Nanobody mutations against a Candidatus Aminicenantes cytotoxin

The target is a cytotoxin from unclassified Candidatus Aminicenantes, possibly a single domain of it: MRSKEPLKLTLTERFKKSALELGPEERAKLKKQIGLLAADPRHPSLRVKKIKGTGSIFEARVDRDIRFTFEFGGRYEIILRVVGPHDPTLKKP

The starting nanobody, numbered sequentially along its chain: QVQLQESGGGLVQPGGSLRLSCAASGSTVSSAMVGWYRQAPGKQREPVAISYTDSPPEYAEPVKGRFTISRDNAQNKVYLQMNSLKPEDTAVYYCWLYDDNIGYASWGQGTQVTVSS

Co-folded model of the target and the binder:
Amino acid sequence: MRSKEPLKLTLTERFKKSALELGPEERAKLKKQIGLLAADPRHPSLRVKKIKGTGSIFEARVDRDIRFTFEFGGRYEIILRVVGPHDPTLKKP
Amino acid sequence: QVQLQESGGGLVQPGGSLRLSCAASGSTVSSAMVGWYRQAPGKQREPVAISYTDSPPEYAEPVKGRFTISRDNAQNKVYLQMNSLKPEDTAVYYCWLYDDNIGYASWGQGTQVTVSS
Repeated sequence: MRSKEPLKLTLTERFKKSALELGPEERAKLKKQIGLLAADPRHPSLRVKKIKGTGSIFEARVDRDIRFTFEFGGRYEIILRVVGPHDPTLKKP
Repeated sequence: QVQLQESGGGLVQPGGSLRLSCAASGSTVSSAMVGWYRQAPGKQREPVAISYTDSPPEYAEPVKGRFTISRDNAQNKVYLQMNSLKPEDTAVYYCWLYDDNIGYASWGQGTQVTVSS
């Protein structure tokens, strides 16, 4: 069911710092994926899934090698936590 | 505040065509991600088409080759040209816009498309 309230994205300082460490191509892909997440967290290209062993942290795909993590900050908020290479990102999400 | 208004829906016979329009205010279409979703009765909302600022558009598999998303930057509008319509295309069609300077996606109220004999 479509929500009438927009999903607000909140970028943590950790997320902003990690995003600046990406190359330009990866940052452009990240911006596309963030827009898709804001519109529809269930969009197939995001491949959203909950991270095992966490209470409420989810991963989403930027490309083959890059992931980002997020959590819901309530009914209409998504909090972006970190972005980076697959293994380090999922080890400390 | 971004506002989106869809128009161009209606009743059409199978094999027919419609062009949906989405008029935007409060944001500039040329610099935003824009797209169309649809929701058929009793089904979940599904993506139809997405237009990026710097990449070719993407389409859902059932509509590839039949639907075309486009922009009119001068009028600040987004279009969905729908050809070879089938009864399965019957749904409410919603446009959406995401501008990373705003930090959330905006949605229109929807326009009904009905494909029926």

All structures here, and all verdicts on whether a change helps, harms or preserves binding, are computed rather than measured.

1. What does M33Q+A105M do to the starting nanobody, the first parent? Its M33, in CDR1, lies against target K32, G35 and L36, and its A105, in CDR3, against target A38 and A39. The mutant ranks far lower, and no reliable complex is predicted. A polar amide may suit this largely nonpolar helix face poorly, or methionine may crowd the two alanines, but the pair cannot be separated here.

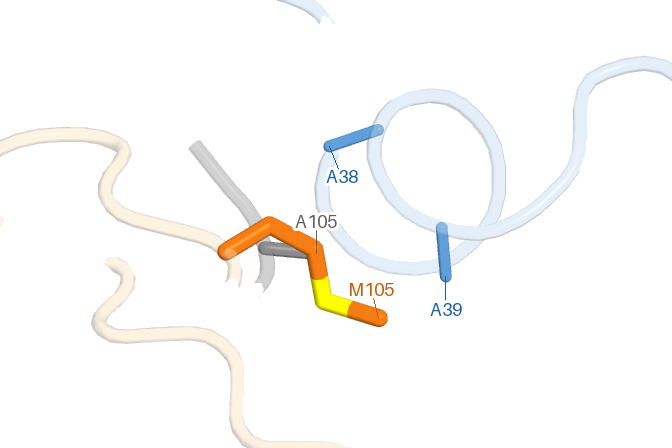
A105M overlaid on the parent's pose near target A38 and A39, with the old side chain gray, the new one orange and target residues blue. Throughout, dashed lines are the polar contacts of just the one model drawn; the discussion ignores those that don't recur across predictions.

2. How does Y52R+Y98S fare, given that Y52 in CDR2 rests on target K32 and Y98 in CDR3 meets target L9, G35 and A38? It falls far below the parent, with no dependable pose. Serine is probably too short to span the target's strand and helix as tyrosine does, and arginine brings a positive charge toward a lysine. Either could be responsible.

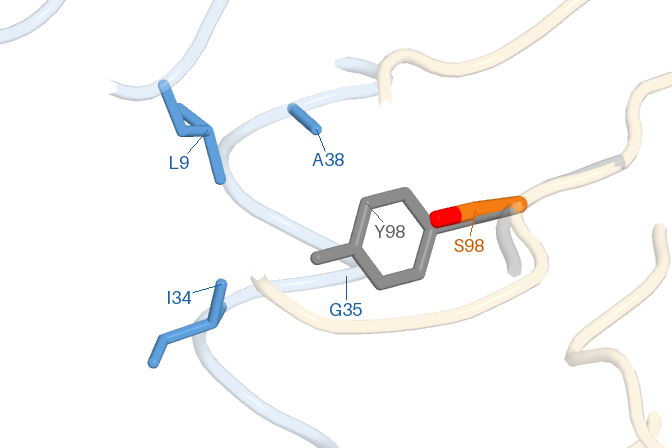
Y98S overlaid on the parent's pose, with target L9, I34, G35 and A38.

3. Nanobody D100, in CDR3, only grazes target K31, so what follows from D100N? The mutant ranks lower. N100 keeps no consistent contact with the target. The two side chains are nearly the same size, which suggests that the acid's attraction to the lysine is useful even without close contact.

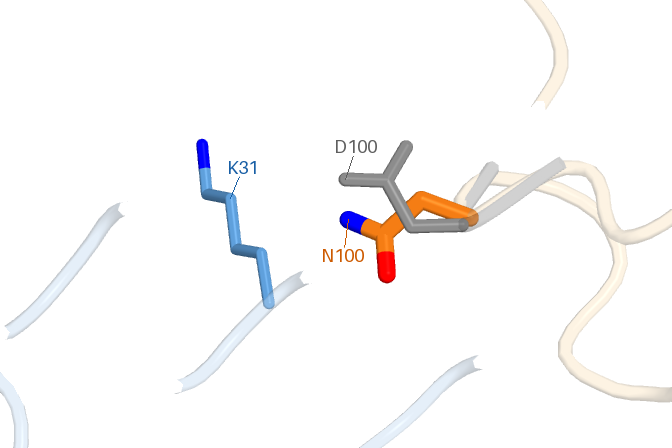
D100N beside target K31.

4. What happens with Y52M+Y98M, which replaces the tyrosine on target K32 and the one on target L9, G35 and A38? The ranking drops sharply, and the model cannot place the nanobody with confidence. Methionine is hydrophobic but flexible, so at least one of these sites may need a broad, rigid ring. The starting design remains the parent.

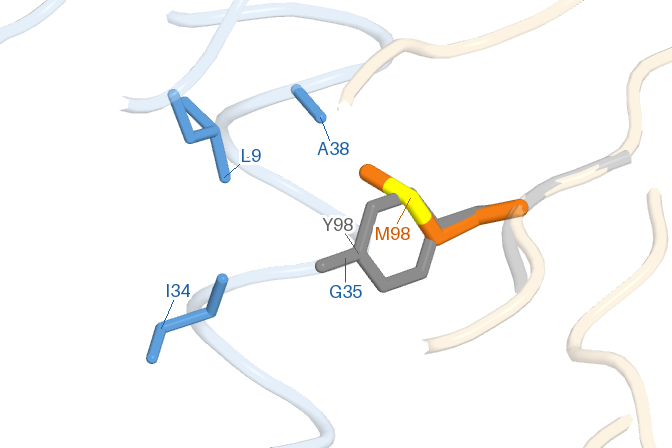
Y98M overlaid on the parent's pose, with target L9, I34, G35 and A38.

5. Where does D100H+G103H rank? In CDR3, D100 brushes target K31, while G103 makes a backbone hydrogen bond with target L9. This mutant ranks higher and becomes the parent. H100 lies against K31, and H103 keeps the backbone bond while adding side-chain contact with target L9 and L11. Elsewhere, nanobody T53 gains a hydrogen bond to target K31, and Y37 trades target D40 for A39. The rings plausibly cover surface that the smaller residues leave bare, though neither mutation can be credited alone.

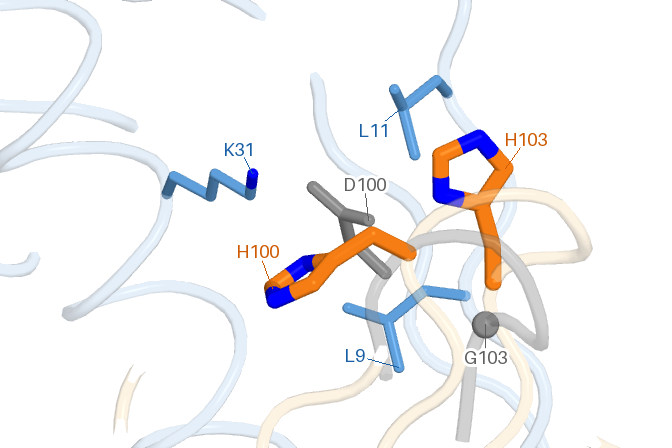
G103H and D100H with target L9, L11 and K31.

6. What is the effect of I50S+Y104A, when I50 in CDR2 just reaches target L36 and Y104 in CDR3 lies over target P6 and K8? The result ranks far lower and has no trustworthy pose. Both mutations shrink a side chain, so lost nonpolar contact at the helix, the strand or both is a likely cause.

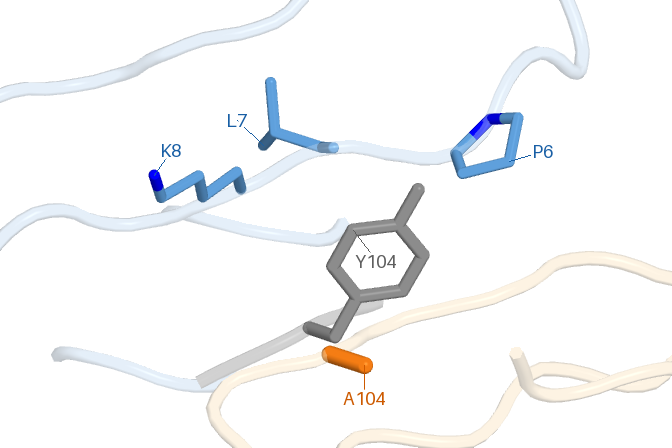
Y104A overlaid on the parent's pose, with target P6, L7 and K8.

7. Nanobody M33 now touches target G35 and L36; how does M33L compare? It ranks below the parent. L33 still meets G35 but no longer L36, and nanobody W96 loses target A38, although E58 gains a hydrogen bond to target H43. Methionine's longer, unbranched chain probably follows the helix surface better than leucine can.

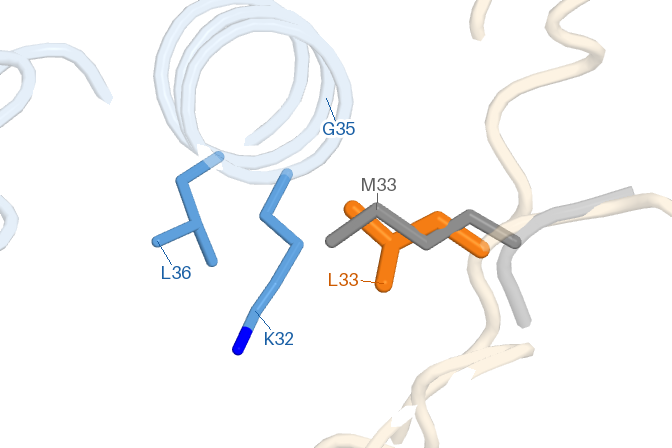
M33L with target K32, G35 and L36.

8. What comes of Y98R+Y104V in CDR3, where Y98 contacts target L9, I34, G35 and A38, and Y104 contacts target P6 and K8? The mutant ranks much lower, and its placement is uncertain. Arginine would put a charge into a nonpolar patch, while valine may be too short to cover the proline and lysine. Their separate effects are unknown.

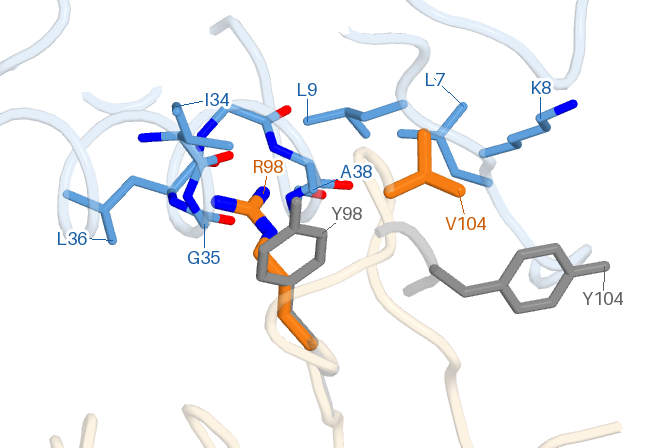
Y98R and Y104V overlaid on the parent's pose, with target L7 to L9 and I34 to A39.

9. How does Y52R+H100F do, with nanobody Y52 resting on target K32 and H100 on target K31? It lands far below the parent, without a convincing pose. Both mutants carrying R52 fare badly, which fits repulsion from these lysines, but each has a second mutation. Here the loss of histidine's polar nitrogens could also matter.

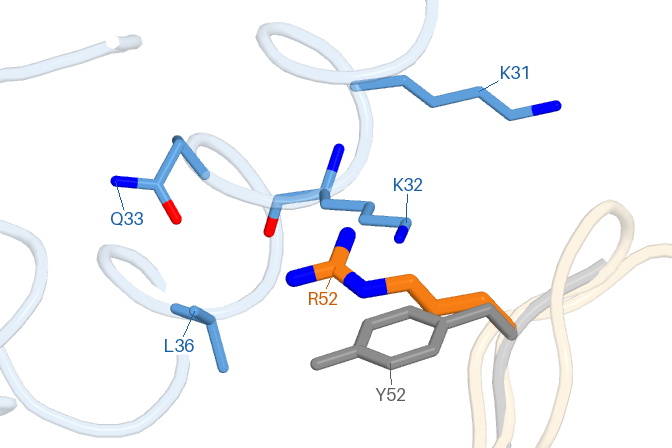
Y52R overlaid on the parent's pose, with target K31, K32, Q33 and L36.

10. Nanobody H103 bonds to the backbone of target L9 and lies against L9 and L11, so what does H103L do? It ranks lower. L103 keeps all of these contacts, while nanobody T53 loses its hydrogen bond to target K31 and Y98 loses target A38. The local contacts do not explain the drop, although a flat ring may seat the loop better than a branched chain.

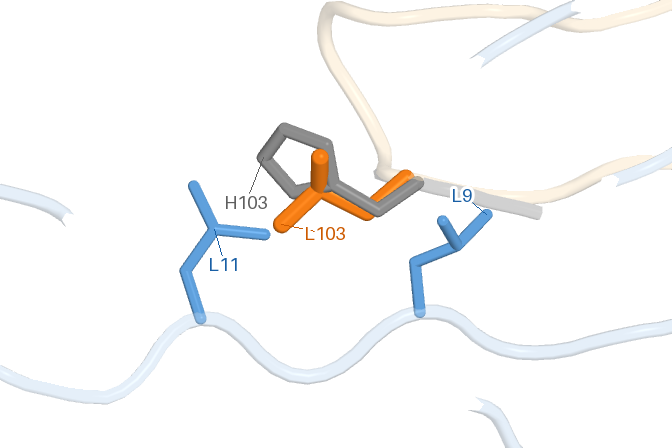
H103L with target L9 and L11.

11. What about I50R+T53V in CDR2, where I50 is in marginal contact with target L36 and T53 hydrogen-bonds to target K31? The mutant ranks higher, and both mutations are carried forward. R50 settles against L36, nanobody Y52 also reaches L36, and M33 regains target K32. V53 has no lasting target contact, so the threonine's bond appears dispensable in this setting. Arginine's long stem may fill space beside the helix, with its charge near target D40, but the two mutations are never tested apart.

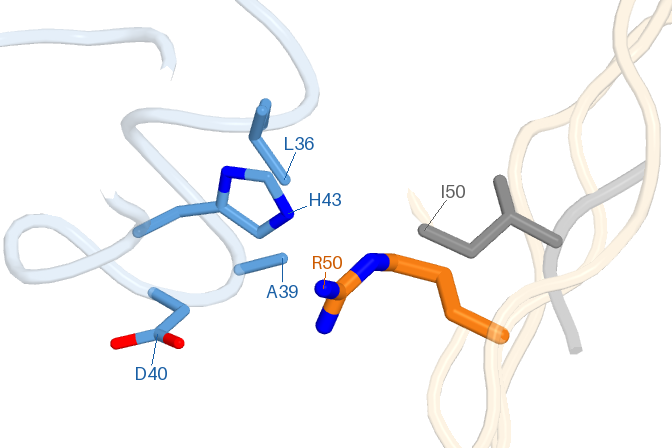
I50R with target L36, A39, D40 and H43.

12. How does S55W+H103G rank? S55 in CDR2 skims target K32, and H103 has its backbone bond to target L9 and side-chain contact with L9 and L11. The pair ranks far lower. W55 reaches target A28, K29 and K32, whereas G103 retains only the backbone bond. Nanobody M33, Y52 and Y98 each lose a contact too. Uncovering the two leucines may be costly, or the bulky tryptophan may shift the nanobody along the helix.

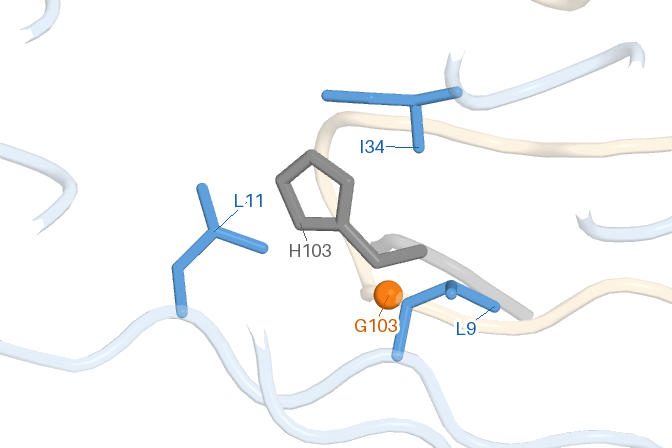
H103G with target L9, L11 and I34.

13. In this parent, nanobody A105 makes a backbone hydrogen bond with target L7; what does A105M do on its own? The ranking goes down. M105 keeps the bond and adds contact with target L7, A38 and A39, and nanobody R50 forms a salt bridge with target D40. However, nanobody W96 loses target A38. The larger side chain may displace that tryptophan, a reminder that extra contacts need not improve predicted binding.

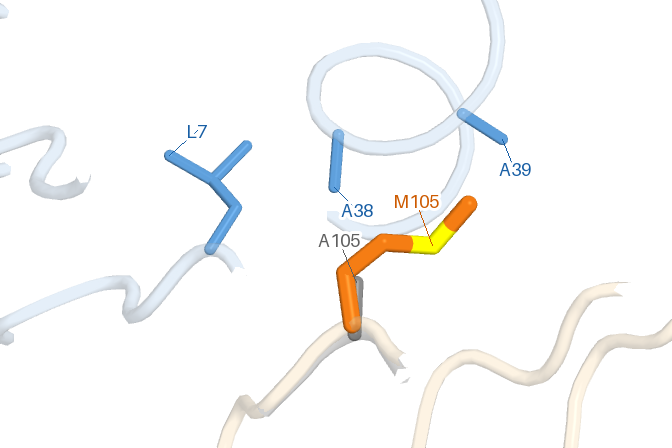
A105M with target L7, A38 and A39.

14. What results from Y52W+Y104F, with nanobody Y52 on target K32 and L36 and Y104 on target P6 and K8? This mutant ranks far below the parent. Both new rings touch the same residues as the old ones, and a few contacts are gained elsewhere, so the contacts do not account for the result. One possibility is that tryptophan is too large for position 52.

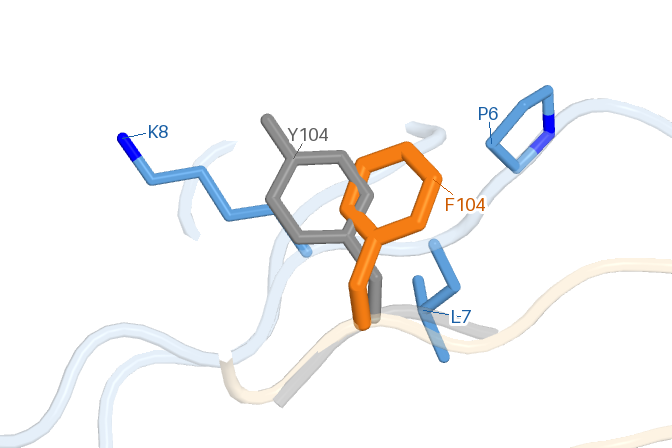
Y104F with target P6, L7 and K8.

15. How does Y104L alone change things, given that the tyrosine covers target P6 and K8? The mutant ranks higher and takes over as parent. L104 touches the same two residues, so the contacts offer no clear explanation. Leucine may fit the proline ring and the lysine's hydrocarbon stem more snugly, while still offering more reach than alanine or valine.

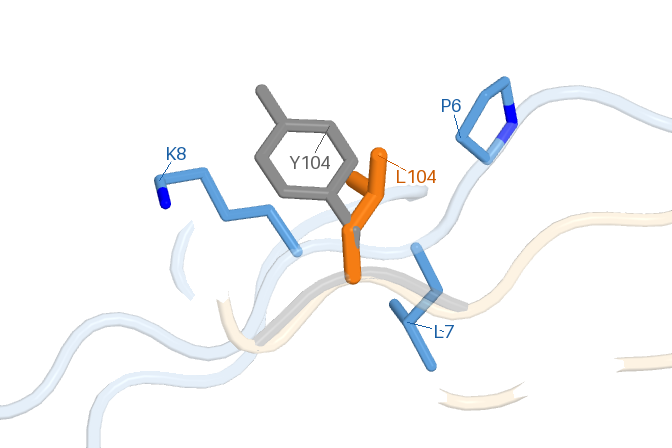
Y104L with target P6, L7 and K8.

16. What does Y52W+S55Q do in CDR2, where Y52 meets target K32 and L36 and S55 lightly touches K32? It ranks far lower. W52 keeps both partners and Q55 still only grazes K32, while nanobody R50 loses target A39. W52 is common to this mutant and mutant 14, which points toward a poor fit for the larger ring without proving it.

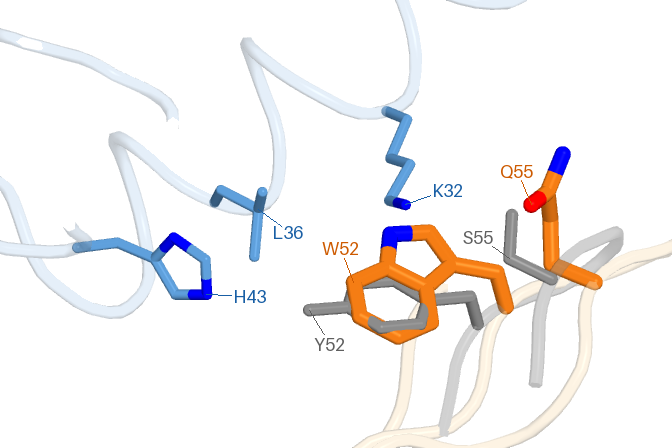
Y52W and S55Q with target K32, L36 and H43.

17. Where does Y52F+L104Y fall, with nanobody Y52 against target K32 and L36 and L104 against target P6 and K8? It ranks lower, and the parent stands. Each new residue keeps its predecessor's contacts, but nanobody M33 loses target K32, and both Y37 and R50 lose their links to target A39. Undoing Y104L could explain the decline by itself, so the value of the hydroxyl at position 52 remains unsettled.

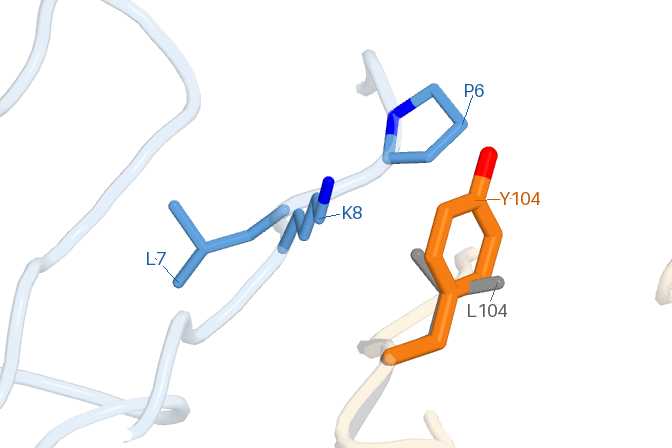
L104Y with target P6, L7 and K8.

The best design is mutant 15, which carries I50R+T53V+D100H+G103H+Y104L. It ranks far higher than the starting nanobody, and its interface is predicted with confidence.

Its sequence is: QVQLQESGGGLVQPGGSLRLSCAASGSTVSSAMVGWYRQAPGKQREPVARSYVDSPPEYAEPVKGRFTISRDNAQNKVYLQMNSLKPEDTAVYYCWLYDHNIHLASWGQGTQVTVSS

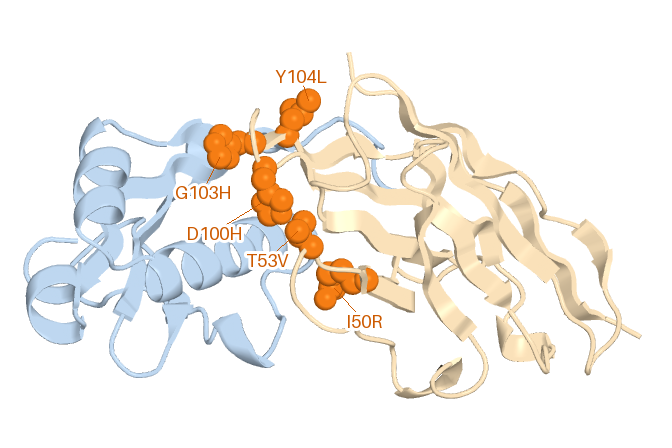
The final complex, with the target pale blue, the nanobody pale orange and the side chains that differ from the start shown as orange spheres.

The predictions favor a binder that holds both the target's N-terminal strand and the helix running through K31 to A39. Along the strand, nanobody positions 103 and 105 make backbone hydrogen bonds to target L9 and L7. The preferred side chains are histidine at 103 over target L9 and L11, leucine at 104 over target P6 and K8, and a small alanine at 105. Nanobody Y98 bridges the strand and helix, and W96 covers target A38 and A39.

On the helix, the predictions favor a flexible methionine at nanobody position 33 against target K32 and G35, and tyrosine at 52 against target K32 and L36. A long arginine at 50 reaches target L36 and A39, and histidine at 100 meets target K31, although each is supported only as part of a pair of mutations. Around the edges, nanobody Y37, R45 and E58 hydrogen-bond to target A39, S3 and H43, respectively, while Y94 and W107 contact the target's N-terminus.

The clearest things to avoid are leucine at 33 or 103, asparagine at 100 and methionine at 105, each of which ranks lower on its own. Replacing Y52 or Y98, or shrinking position 104 to alanine or valine, is also disfavored, though that evidence comes entirely from double mutants.